# Design review: a minibinder for bacterio-opsin activator

The target is bacterio-opsin activator from Thermotogaceae, possibly a single domain of it: MILEPRPSNTGKQIEQLATKVLLRSIELLGGLSKLAQHRNLTWLASLARACIAVVLKEEYMKTEKEIAEYLGVSTASVRNMLRANVDVVKEKLADLDKLSEEEKGELKTHTAGAVAKLAYRLVKQEQNTDTLIEGLSAGEAGWSV

The starting design is a minibinder of 69 residues: SSEKDRKEAHRQLTAVIALIAEAMKNGDPEAKERGRRMLREVAEEYPDDPDVREVARILEEMLDSIRAN

A model of the two together, with the target as the first chain:
């Protein structure tokens, strides 16, 4: 993974959000036990790359070429991550054993991408809800407009 | 055997992920330090496995991104 070697707020923010997206993606894939049982070790690198790609695209408006340079992968791989059909893959999440068998224990790029996109949306929804709740609490004291 | 080694490395690396989740949830500096220690041990035990190296590097960066104070 190619992130800035020196500490920066942007680099830490990217990694923190990507980590939240990764943890949620693991939940969507059935949890650590299922992944360890049914997938090859490489699933984590595949999923982490997809999570970072989604964050770079959605939060920082990076192009597919810029993301590929960041990750050290081909532009075609990034395209497969980012253009993955979330709805098709979401339906496949209903039968994780079948999905892992179809992928021969590998986490395919388009599957990692779709899962990361779905996880990103869920993480952002949680952040928006928490912000609204905190705003209402603080706003009740100052909401008297 | 190679397959047994990869299964053990996989188990250790997923345990680090659990420590990352714990550190993110409660800010536990002990979970973060245990995760780093486990990553060093895995890297020393499997120095020539490129998949282990890549996964360990990714997990170390994630641990480093977590506020530990």
């Amino acid at each position: 993974m190619i992130l800035e070697p020196r500490p920066s707020n942007t680099g830490k923010q990217i990694e923190q959000l990507a980590t939240k997206v990764l943890l949620r993606s693991i939940e969507l894939l059935g949890g650590l036990s299922k992944l360890a049982q049914h997938r090859n070790l490489t699933w984590l690198a595949s999923l982490a790359r997809a999570c970072i790609a989604v964050v770079l695209k959605e939060e920082y408006m990076k192009t597919e070429k810029e993301i590929a340079e960041y990750l050290g992968v081909s532009t075609a791989s990034v395209r497969n991550m980012l253009r993955a059909n979330v709805d098709v893959v979401k339906e496949k999440l209903a039968d994780l054993d079948k999905l892992s068998e179809e992928e021969k224990g590998e986490l395919k790029t388009h599957t990692a991408g779709a899962v990361a996109k779905l996880a990103y949306r869920l993480v952002k929804q949680e952040q928006n809800t928490d912000t609204l709740i905190e705003g209402l609490s603080a706003g009740e004291a100052g909401w008297s407009v | 055997s190679s397959e047994k080694d990869r299964k053990e490395a996989h188990r250790q690396l997923t345990a680090v992920i659990a420590l990352i989740a714990e550190a993110m949830k409660n800010g536990d500096p002990e979970a973060k330090e245990r995760g780093r220690r486990m990553l060093r041990e895995v890297a020393e035990e499997y120095p020539d496995d490129p998949d282990v190296r890549e996964v360990a590097r990714i997990l170390e960066e994630m641990l480093d991104s977590i506020r530990a104070n």

The site is mostly helical. It includes the target's nonpolar L22, L23, I26, L32 and L44, a loop running through R39, N40 and L41, and polar residues such as E15, Q16 and R49. The starting binder meets this surface with helices 1 and 3. Every structure and binding effect here comes from computed models of the complex, and none is measured.

## Design 1: R6F and D51N

Here's the takeaway for R6F with D51N: predicted binding deteriorates sharply. In the starting binder, R6 on helix 1 only grazes target L41, while D51 on helix 3 rests against target T42. The variant loses both charges and has no reliable modelled placement on the target, so neither replacement can be singled out. The starting design remains the running best.

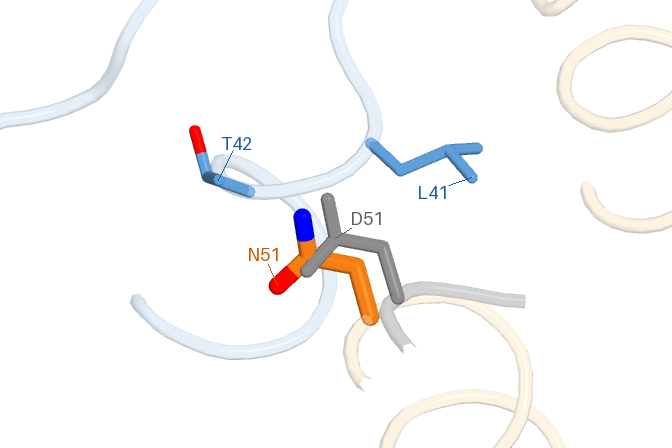
Binder replacement D51N beside target L41 and T42, with the old side chain in gray, the new one in orange and target residues in blue. Throughout, dashed lines are the polar contacts of just the one model drawn; some don't hold up in repeat predictions, and the text doesn't count them.

## Design 2: S65G

If S65G is applied to the binder, binding is expected to go down steeply. Binder S65, on helix 3, sits against target E15 and makes a backbone hydrogen bond to target Q16. Glycine keeps the bond but loses the packing, and its flexibility may also loosen the helix. Serine stays.

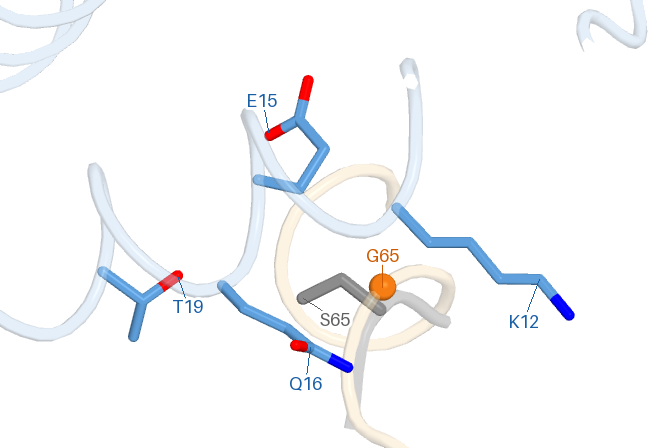
Binder replacement S65G with target K12, E15, Q16 and T19.

## Design 3: D51N and V52Y

Relative to the running best, D51N with V52Y greatly weakens the predicted association with the target. On helix 3, binder D51 contacts target T42, and binder V52 brushes target L41. The variant yields no dependable bound arrangement and is dropped. Sharing D51N with design 1 casts suspicion on the lost acid, although a bulky tyrosine could also be responsible.

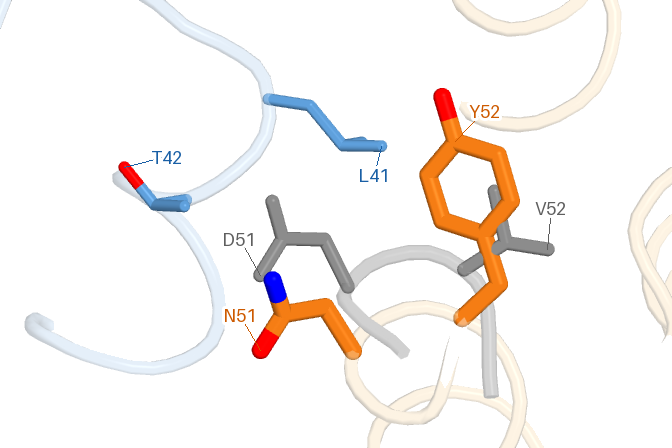
Binder replacements D51N and V52Y, overlaid on the earlier design's pose, near target L41 and T42.

## Design 4: R57K

Should R57K be made, recognition of the target is predicted to continue about unaltered. Neither arginine nor lysine at this helix 3 position holds a lasting target contact here, and both are positive, which fits the flat result. The running best keeps R57.

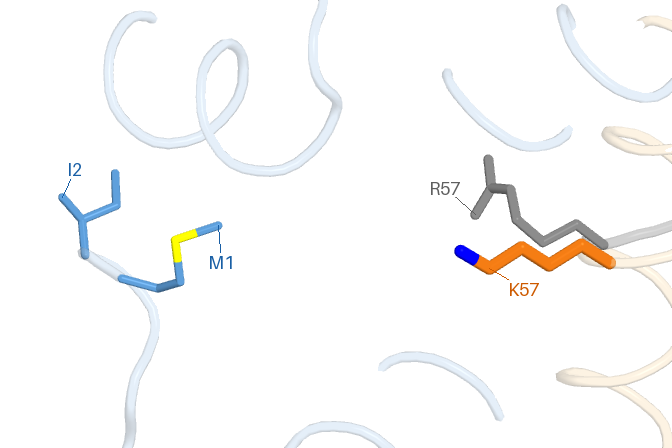
Binder replacement R57K with target M1 and I2.

## Design 5: H10Q

Per the model, H10Q probably impairs recognition of the target. Binder H10, on helix 1, lies against target A36 and L41 and hydrogen-bonds to target W43. Glutamine still touches L41 but bonds instead to the target backbone at R39 and L41, and binder L13 loses its own contact with L41. The new bonds apparently do not make up for the ring's fit, and histidine stays.

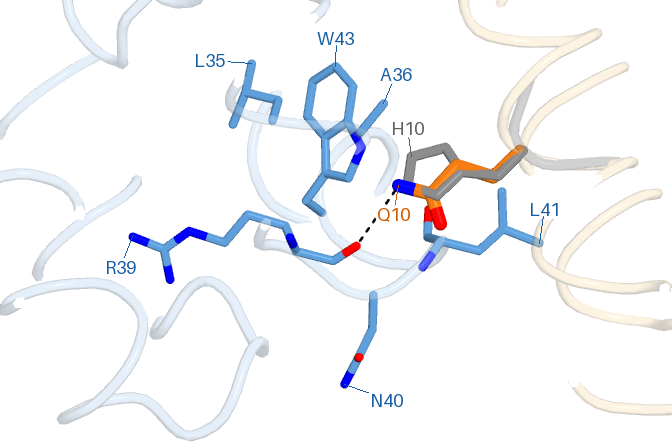
Binder replacement H10Q among target L35, A36, R39, N40, L41 and W43.

## Design 6: R67D

The thing to know about R67D is that it strengthens the modelled interaction with the target. Binder R67, in the loop after helix 3, scarcely reaches target Q16. Aspartate forms a salt bridge with target K12. The likely benefit is charge matching, since an acid suits a neighboring lysine better than another base does. This design becomes the running best.

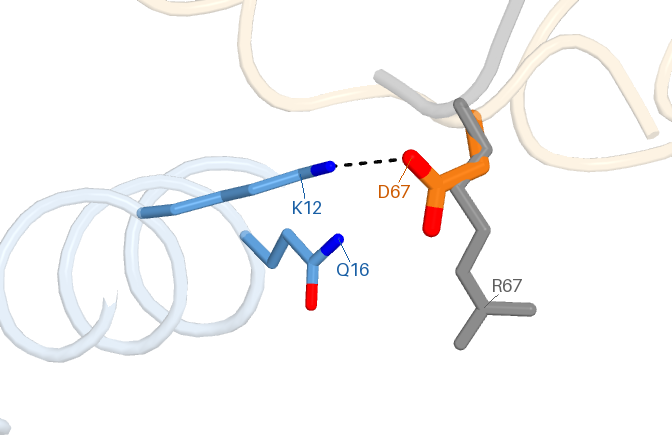
Binder replacement R67D with target K12 and Q16.

## Design 7: R6V

For R6V, the takeaway is that predicted binding holds roughly steady. Binder R6 has only a glancing contact with target L41, and valine makes no consistent one. This helix 1 position seems peripheral, and the replacement is not kept.

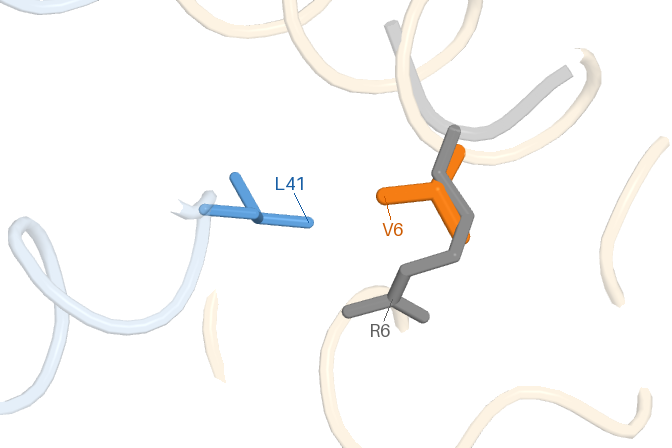
Binder replacement R6V near target L41.

## Design 8: R6K and T14V

If R6K and T14V are applied to the binder, binding is predicted to go up. Binder K6 skims target L41 just as arginine does. Farther along helix 1, binder T14 contacts target L32, whereas V14 settles against target L35 and A36. Valine trades threonine's hydroxyl for a methyl group, which plausibly suits this nonpolar patch.

Binder H10 also gains a hydrogen bond to the backbone of target L35 and packing against target L35 and R39. Meanwhile, binder H10 and I17 lose contact with target W43, and binder L13 with target L41. The contacts point toward position 14, but the replacements arrive together, so neither earns sole credit. Both are carried forward.

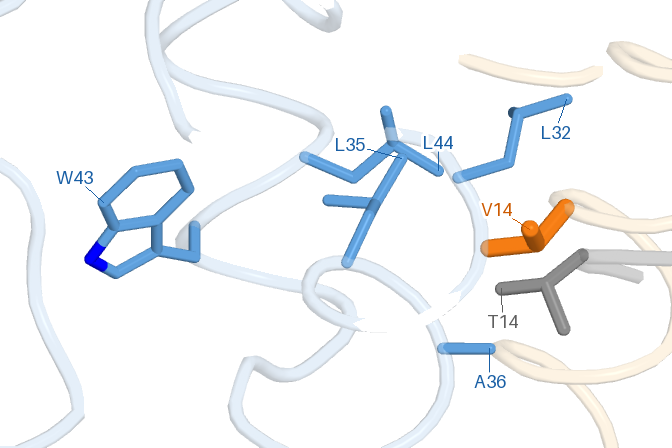
Binder replacement T14V with target L32, L35, A36, W43 and L44.

## Design 9: A18R

Relative to the running best, A18R does little to alter the computed association. Binder A18, on helix 1, hardly meets target L32, while the longer arginine lies against it. Binder V55 gains contact with target L41, and binder D51 loses contact with target A45. These shifts may cancel out. Alanine is retained.

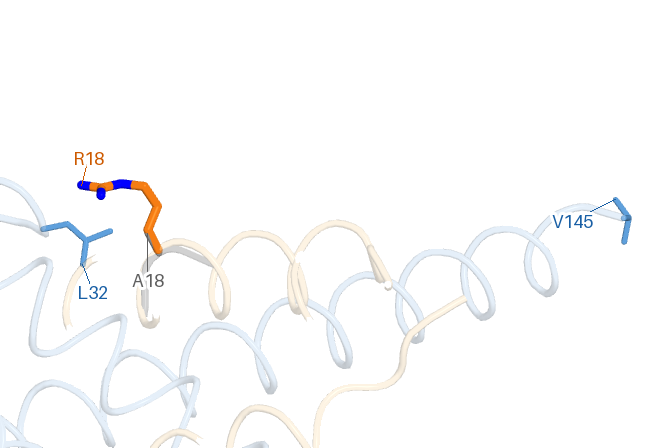
Binder replacement A18R with target L32 and V145.

## Design 10: V14S

Should V14S be made, recognition of the target is expected to deteriorate. Binder V14 fits against target L35 and A36, but the smaller, polar serine only grazes target L32 and A36. Binder H10 loses its packing against target R39 and its bonds to the target backbone at R39 and N40, although binder L13 regains target L41. Valine stays, and the comparison suggests that it both fills the patch and helps seat the nearby histidine.

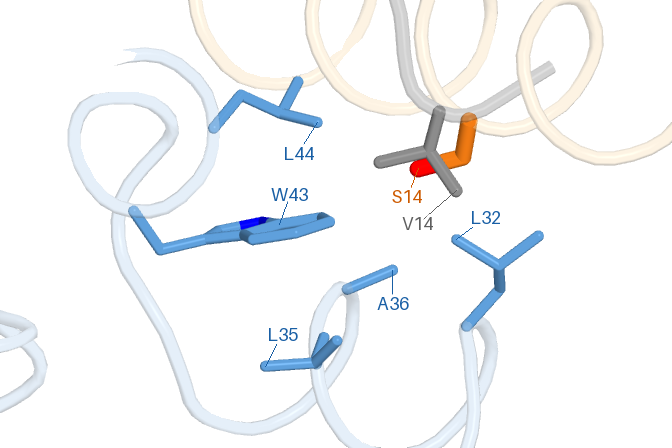
Binder replacement V14S with target L32, L35, A36, W43 and L44.

## Design 11: E54S

Per the model, E54S probably enhances recognition of the target. Binder E54, on helix 3, leans against target R49 and forms a salt bridge with it, while serine scarcely reaches it. However, binder D51 now takes up the salt bridge, and binder I58 gains packing against the same arginine. The shorter side chain may free R49 to meet better-placed partners, so removing a salt bridge need not be a loss. E54S joins the running best.

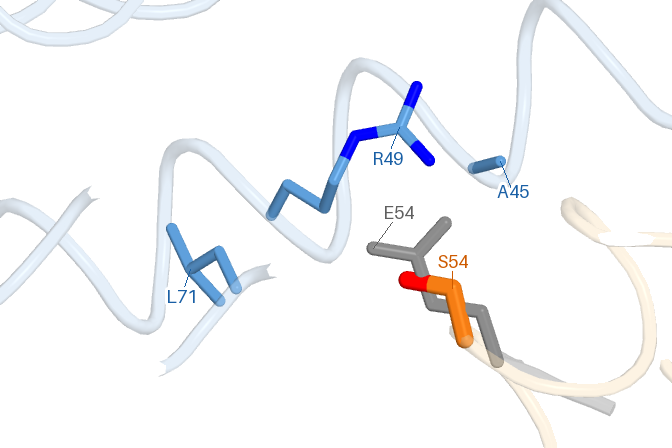
Binder replacement E54S with target A45, R49 and L71.

## Design 12: I17Q and S65D

The thing to know about I17Q with S65D is that the pair severely weakens the predicted interaction. Binder I17, on helix 1, nestles among target I26, L32 and L44, while binder S65 contacts target E15 and Q16. The variant cannot be placed with confidence and is discarded. A polar amide in the hydrophobic cluster and an acid beside target E15 are both plausible causes, and this design cannot separate them.

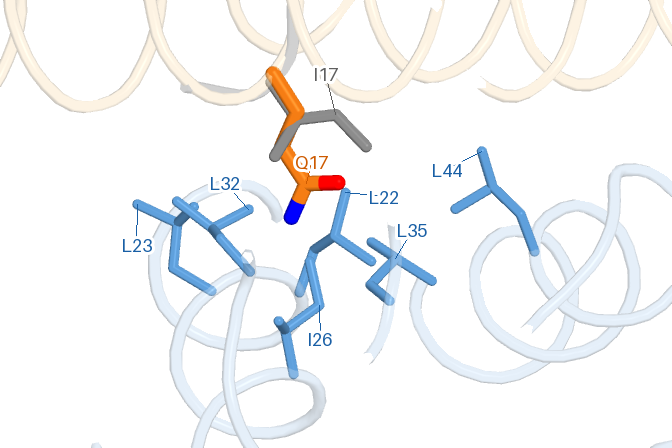
Binder replacement I17Q, overlaid on the earlier design's pose, among target L22, L23, I26, L32, L35 and L44.

## Design 13: A21Q

Here's the takeaway for A21Q: modelled binding holds about steady. At this helix 1 position, alanine and glutamine both rest on target L23. There seems to be room for the longer side chain, but it finds no new partner. Alanine stays.

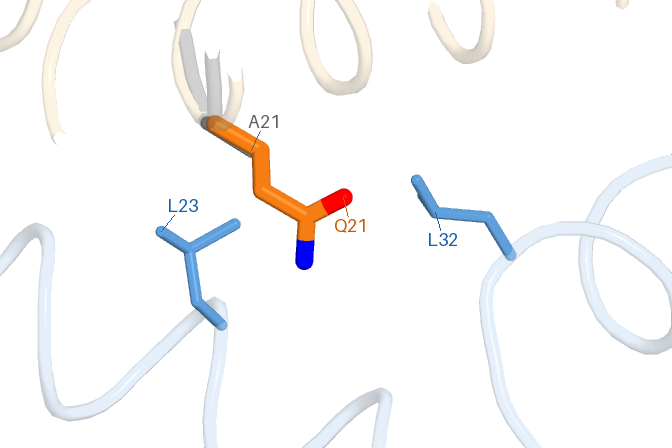
Binder replacement A21Q with target L23 and L32.

## Design 14: R57M and L59M

If R57M and L59M are applied, predicted binding goes down sharply. In the running best, binder R57 now hydrogen-bonds to the backbone of target Y70, and binder L59, also on helix 3, lightly touches target L22. Methionine's side chain cannot donate that bond, and replacing the leucine might disturb the binder's own packing. With no trustworthy bound structure for the variant, the cause remains open. Neither replacement is kept.

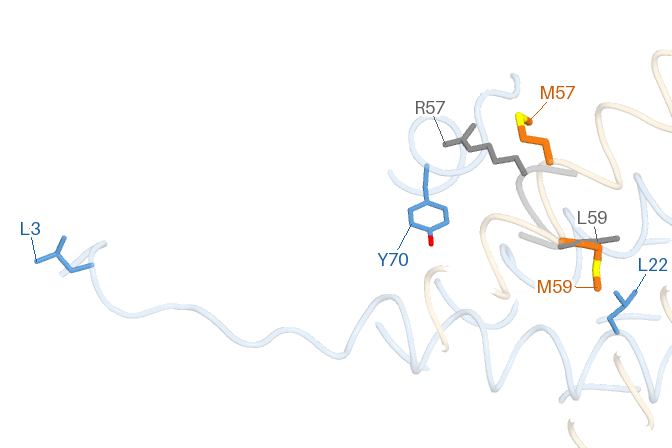
Binder replacements R57M and L59M with target L3, L22 and Y70.

## Design 15: E61D

Relative to the running best, E61D leaves the predicted association much the same. Binder E61, on helix 3, contacts target I2 and sits near the similarly charged target E15. Aspartate exchanges the I2 contact for a hydrogen bond to target Y70 but remains close to E15. The trade appears even, and glutamate is retained.

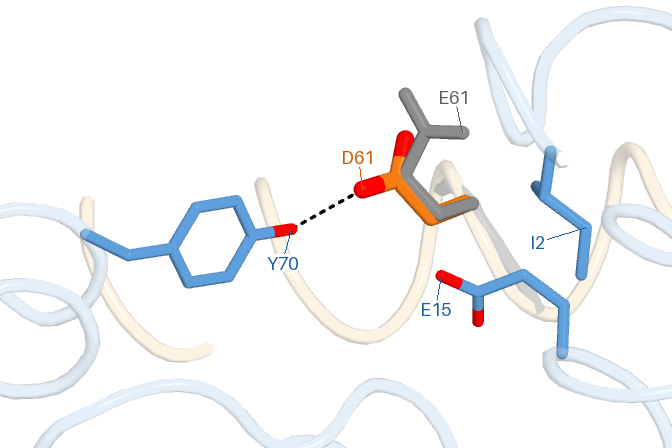
Binder replacement E61D with target I2, E15 and Y70.

## Design 16: H10Y

Should H10Y be made, recognition of the target is predicted to deteriorate. Binder H10 now hydrogen-bonds to the target backbone at L35, R39, N40 and L41, and packs against those residues and target L44. Tyrosine preserves the packing and adds target A36, but keeps only the bond to L35. Binder D67 also loses a hydrogen bond to target Q16. Aromatic bulk alone seems a poor substitute for histidine's ring nitrogens, and H10 stays.

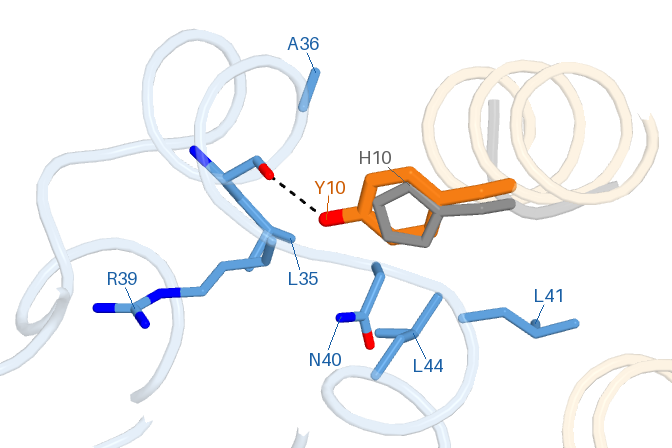
Binder replacement H10Y among target L35, A36, R39, N40, L41 and L44.

## The overall best

Design 11 is the overall best, carrying R6K, T14V, E54S and R67D. It is predicted to bind far better than the starting design, and its interface is modelled with confidence.

Final sequence: SSEKDKKEAHRQLVAVIALIAEAMKNGDPEAKERGRRMLREVAEEYPDDPDVRSVARILEEMLDSIDAN

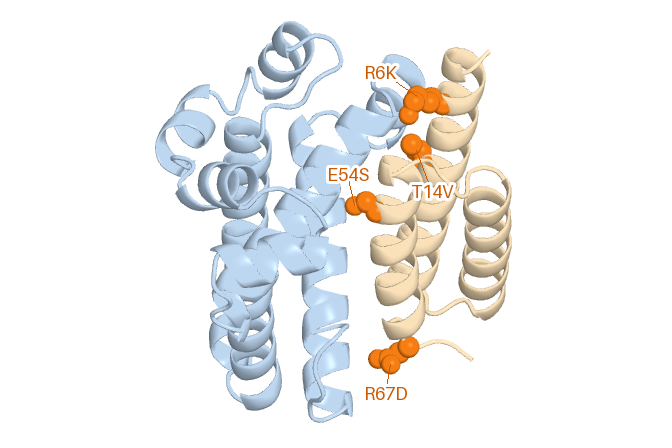
The whole final complex, with the target in pale blue, the binder in pale orange and the side chains that differ from the start as orange spheres.

## What this target wants from a binder

On helix 1, the predictions favor histidine at position 10, where a compact polar ring can both pack against the target's R39–L41 loop and bond to its backbone. They favor nonpolar valine over serine at 14, against target L35 and A36. Binder I17, A21 and M24 extend this hydrophobic face, while positions 18 and 21 tolerate the longer side chains tried.

On helix 3 and the following loop, the predictions favor a small serine at 54, with binder D51 pairing with target R49, along with serine at 65 and an acid at 67 facing target K12. Binder V55, I58 and M62 supply nonpolar packing in the model, though none is tested by replacement.

The predictions argue against glutamine or tyrosine at binder position 10, serine at 14 and glycine at 65. They also strongly disfavor R6F or V52Y combined with D51N, I17Q with S65D, and R57M with L59M, although the share of each replacement within those pairs is unresolved.